Biochemist: The target is a PTS EIIA type-2 domain-containing protein from Gammaproteobacteria: MPILDLLSPQHVLANVAAADKAQLLEQLAAMLAGSSAEQRLIGEALNSREKLGSTGIGRGVAIPHGRVPGLDRARAVLLRLSSPLDFNALDGLPVDLVAAMAVPEHNPEQHLQLLAELAEMFSDSRLTTAMRQAQDSGELQAELAKFSRNRPKSPPWTD

The starting minibinder has 93 residues: DDDDDEEFEELIDYSAEVLQLFKIDGLNNPPVLFKLLIRILKRNSDLSAGEKKEFAKEFIEILKKFNPESAKEFEELLDKSDDDDDDIILKFI

Where do they meet?

Structural biologist: Binder helix 1 lies along a largely hydrophobic surface that includes target I57, H65, L112, L115 and A119. Helix 2 brings arginines to the target's acidic E120 and D124. Every structure and binding effect here is computed, not measured.

Biochemist: What does N44Q->style change do in the design N44->Q + A49->M? Binder N44, in a loop, grazes target S123, while A49 in helix 3 has no stable contact.

Structural biologist: This design is expected to be a much weaker binder than the start, which remains the parent, the design we build on. Q44 still only grazes target S123 and M49 makes no lasting contact, so the contacts offer little explanation, though binder R43 stops packing against target D124.

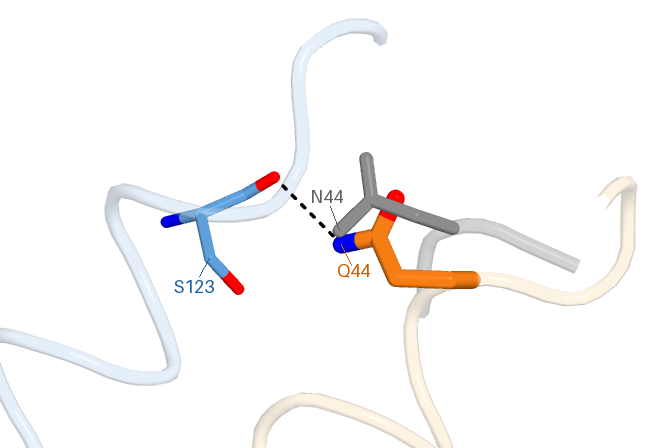
N44->Q beside target S123, with the old side chain gray, the new one orange and target residues blue. These views use one predicted model apiece and draw its polar contacts as dashes; the text counts only contacts that most of the models share.

Biochemist: How about D3->E + E10->D + F22->L + E51->Q? In helix 1, F22 rests on target L112, L115 and A116, and E10 brushes target R59. The other two sit outside the interface.

Structural biologist: The prediction is a far weaker binder, in a different pose. L22 now meets target L90, and D10 skims target L52 and R67. Losing the aromatic ring may unseat helix 1, but no mutation is isolated.

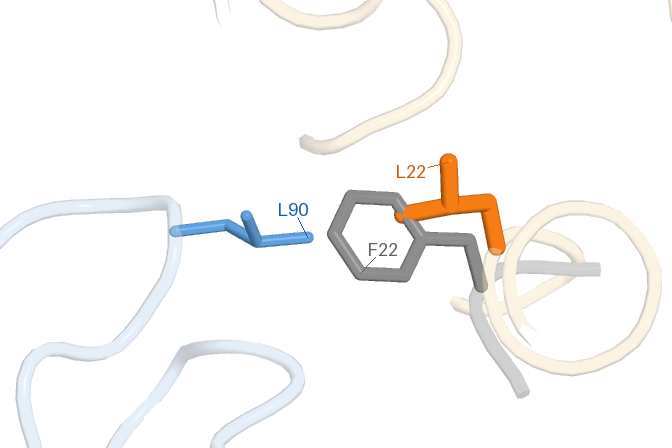
F22->L near target L90, with the old binder laid onto the new pose.

Biochemist: And E10->T + L36->F? Binder E10 brushes target R59, and L36 in helix 2 touches target A119, E120 and W157.

Structural biologist: That is expected to be a weaker binder. T10 packs against target R59, and F36 against target A116 and A119. Binder V32 and R39 lose target W157, so the bulkier ring may disturb how helix 2 sits.

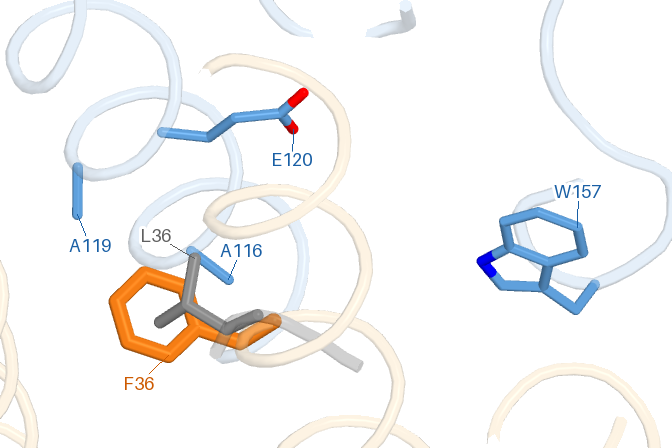
L36->F among target A116, A119, E120 and W157.

Biochemist: What about N44->Q + K53->L? Binder N44 grazes target S123, and K53 in helix 3 has no regular partner.

Structural biologist: This one is expected to be a stronger binder and becomes the parent. Q44 hydrogen-bonds to the backbone of target S123, while binder F34 and I38 gain target W157 and P155, respectively. L53 stays off the interface. Glutamine's extra reach may help, but it formed no such bond alongside A49->M, so context seems to matter.

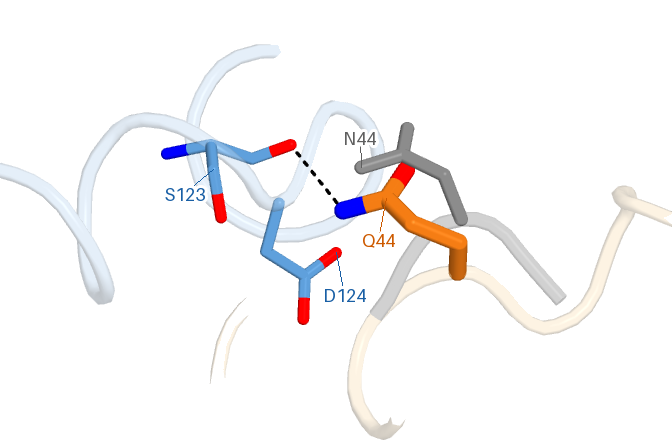
N44->Q with target S123 and D124.

Biochemist: On that parent, what comes of I24->K + A49->M? I24 in helix 1 leans on target R49 and L52, while A49 makes no steady contact.

Structural biologist: A much weaker binder is expected, with no reliable placement on the target. A lysine near target R49 could be repelled, but without a trustworthy pose that is only a guess.

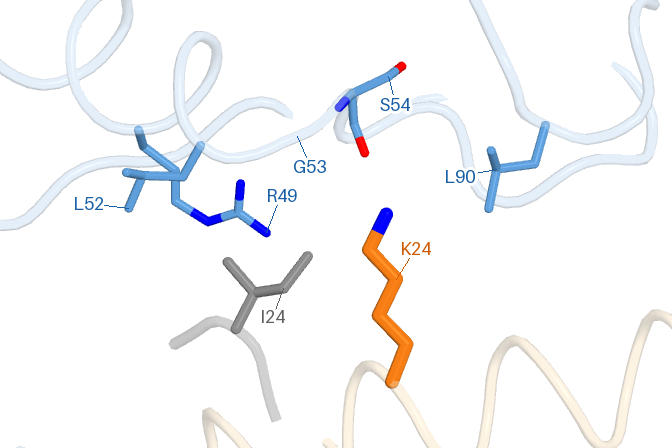
I24->K laid onto the parent's pose, near target R49, L52 and G53.

Biochemist: Take Y14->L + N28->I + R39->N + R43->Y. Y14 in helix 1 spans target I57, R59, A119, F122 and S123. Loop residue N28 skims target L112, and both binder arginines form salt bridges with target E120.

Structural biologist: It is predicted to be a far weaker binder, and its position is uncertain. Removing a broad aromatic contact and both charge pairs probably costs too much, though their shares can't be separated.

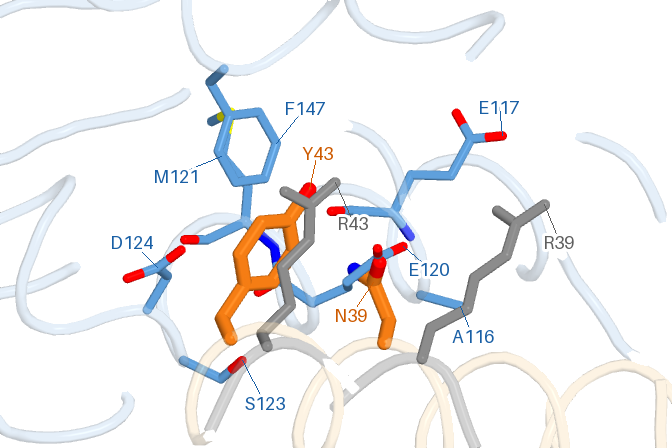
R43->Y and R39->N laid onto the parent's pose, near target E120, D124 and F147.

Biochemist: What happens with E17->M + L21->M + F22->Y + F92->P? In helix 1, E17 touches target I57 and L90, L21 touches target T55, I63, H65 and L115, and F22 covers its hydrophobic patch. F92 in helix 5 meets target P155 and W157.

Structural biologist: Expect a much weaker binder. Both methionines still reach the target, and Y22 hydrogen-bonds to the backbone of target L115 and A116. However, Y22 lacks the contact with target L112, and P92 loses both partners. Burying a hydroxyl may be costly, and proline may disrupt helix 5.

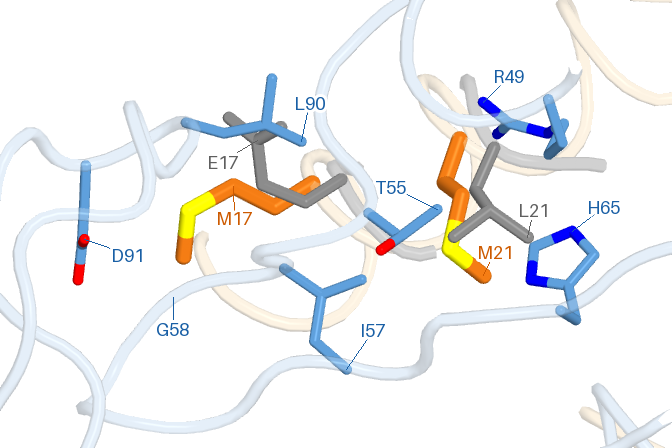
L21->M and E17->M with target T55, I57, H65 and L90.

Biochemist: And F22->L + L27->N + V32->A + F34->L? Binder F22, loop residue L27 and V32 in helix 2 all touch target L112. L27 also meets target H111, and F34 rests on target W157.

Structural biologist: This design is also expected to be a far weaker binder. L22 keeps only target L115, A32 scarcely reaches target L112, and N27 and L34 disengage. Smaller or more polar side chains probably strip away the hydrophobic cover there.

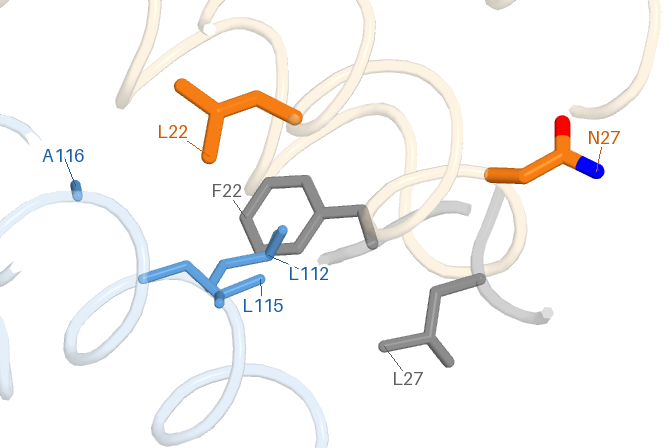
L27->N and F22->L near target L112, L115 and A116, with the old binder laid onto the new pose.

Biochemist: How does Y14->W + L27->R fare? Besides packing broadly, binder Y14 hydrogen-bonds to the backbone of target A119. L27 lies against target H111 and L112.

Structural biologist: It comes out as a much weaker predicted binder. W14 still packs widely, adding target G58 and V61, but loses the hydrogen bond, and R27 finds no stable partner. Either the missing hydroxyl or a charge replacing leucine could be responsible.

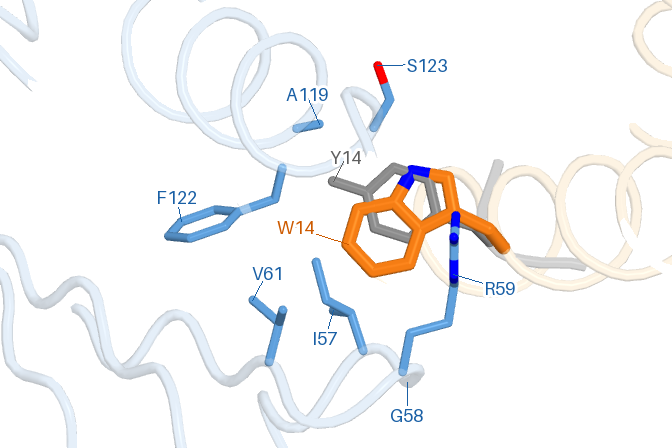
Y14->W among target I57, R59, V61, A119 and F122.

Biochemist: Consider Y14->I + F22->T + N29->D + R43->D. Both aromatics sit as before, loop residue N29 touches target L112, and R43 pairs with target E120 while contacting target D124, F147 and P152.

Structural biologist: A far weaker binder is expected, and no dependable pose emerges. Both rings are gone, and aspartate would face an acidic patch, which probably repels it.

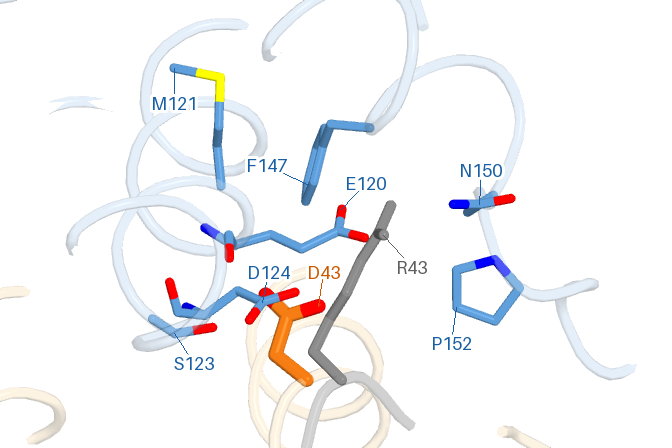
R43->D laid onto the parent's pose, near target E120, D124, F147 and P152.

Biochemist: What of N28->G + R43->K? Binder N28 only skims target L112, and R43 has that salt bridge and packing.

Structural biologist: Although the charge is kept, this is expected to be a much weaker binder, with no clear docking position. Lysine may not replace arginine's flat, multiply hydrogen-bonding group, or glycine may loosen the loop.

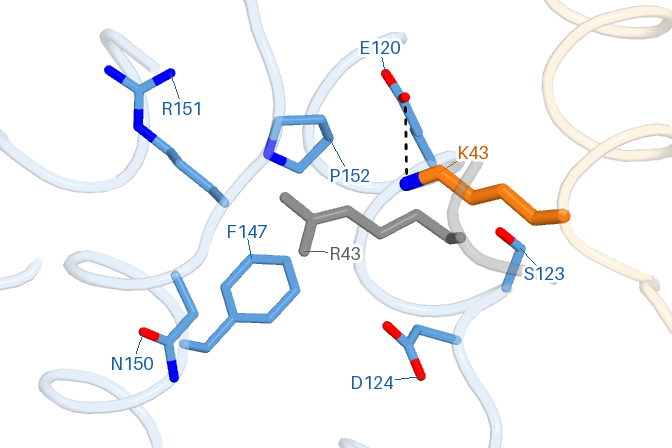
R43->K with target E120, D124, F147 and P152.

Biochemist: And E17->N + L41->V + S45->K + A49->M? Binder E17 touches target I57 and L90, and loop residue S45 hydrogen-bonds to target R126. L41 in helix 2 and A49 lack steady contacts.

Structural biologist: The design is expected to be a stronger binder, so all four mutations pass into the parent. N17 keeps that packing and adds a hydrogen bond to the backbone of target I57, a plausible source of the gain. K45 packs against target R126 despite their like charges, while V41 and M49 stay off the interface. Evidently A49->M can be tolerated.

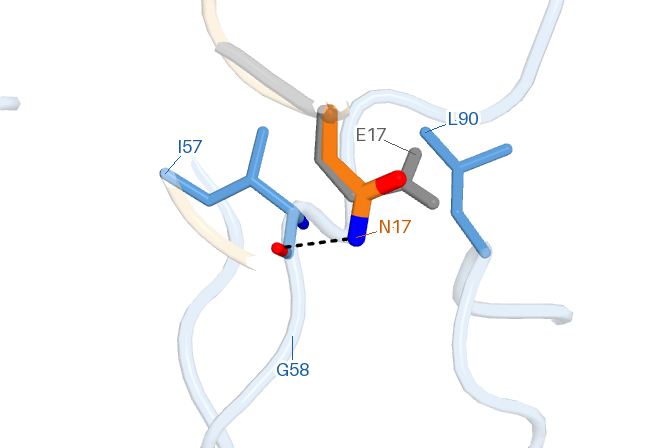
E17->N beside target I57, G58 and L90.

Biochemist: What does E10->D + S48->N do? Binder E10 brushes target R59, and loop residue S48 has no stable partner.

Structural biologist: Predicted binding is about the same, so the parent stays. D10 forms a salt bridge with target R59, and N48 remains unengaged. A peripheral charge pair may barely repay the cost of shedding water.

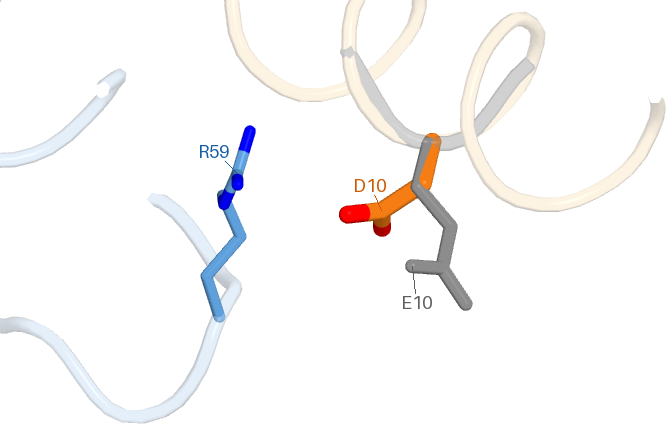
E10->D beside target R59.

Biochemist: And I24->K + S48->N? Binder I24 still leans on target R49 and L52, with S48 off the interface.

Structural biologist: It is expected to be neither a stronger nor a weaker binder, and isn't carried forward. K24 hydrogen-bonds to the backbone of target L52, perhaps offsetting lost packing, including that of binder L27 on target P108. Lysine fits in this background, so repulsion alone can't explain the earlier I24->K result.

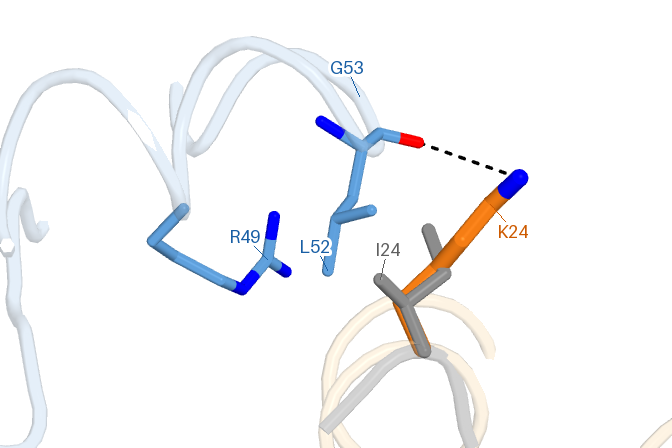
I24->K with target R49, L52 and G53.

Biochemist: How about N17->D + V18->I + L21->Y + K91->R? Binder N17 bonds to target I57, V18 touches target A119, and L21 sits against target T55, I63 and H65. K91 in helix 5 grazes target W157.

Structural biologist: The expectation is a much weaker binder, without a credible pose. Larger side chains at 18 and 21 may crowd helix 1 off the surface, and aspartate lacks asparagine's hydrogen-bond donor.

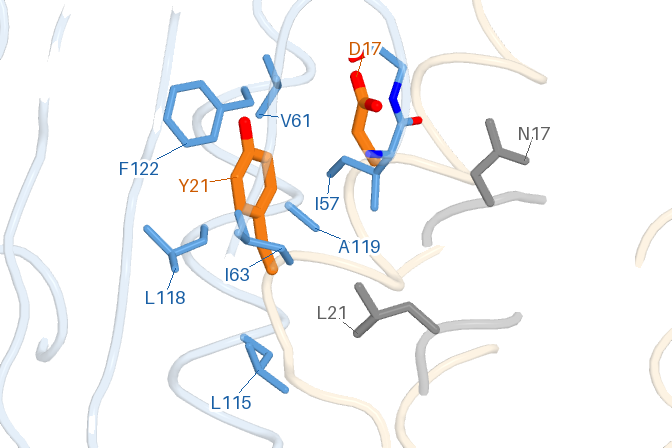
L21->Y and N17->D laid onto the parent's pose, near target I57, I63 and L115.

Biochemist: Which design is best overall?

Structural biologist: The one carrying E17->N + L41->V + N44->Q + S45->K + A49->M + K53->L, which has a confidently modelled interface and is expected to be a stronger binder than the start: DDDDDEEFEELIDYSANVLQLFKIDGLNNPPVLFKLLIRIVKRQKDLSMGEKLEFAKEFIEILKKFNPESAKEFEELLDKSDDDDDDIILKFI

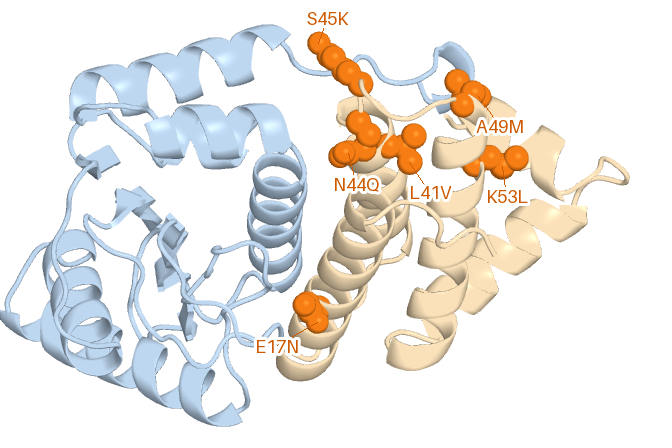
The final complex, with the target pale blue, the binder pale orange and side chains that differ from the start as orange spheres.

Biochemist: So what does this target want from a binder?

Structural biologist: The predictions favor a closely fitted hydrophobic face: tyrosine at binder position 14, packing and bonding to target A119; aliphatic residues at 18, 21 and 36; and F22, L27 and V32 around target L112. Charges flank it, with binder D25 paired to target R49, and arginines at 39 and 43 to target E120. Neutral amides at 17 and 44 reach the target backbone at I57 and S123. Binder positions 10, 24 and 48 can accept some change.

Since mutations always came in groups, individual preferences are inferences. Still, the predictions favor keeping the ring at 22 and the arginines intact, and avoiding polar residues at 27, aromatic bulk at 21 or 36, and replacements for Y14.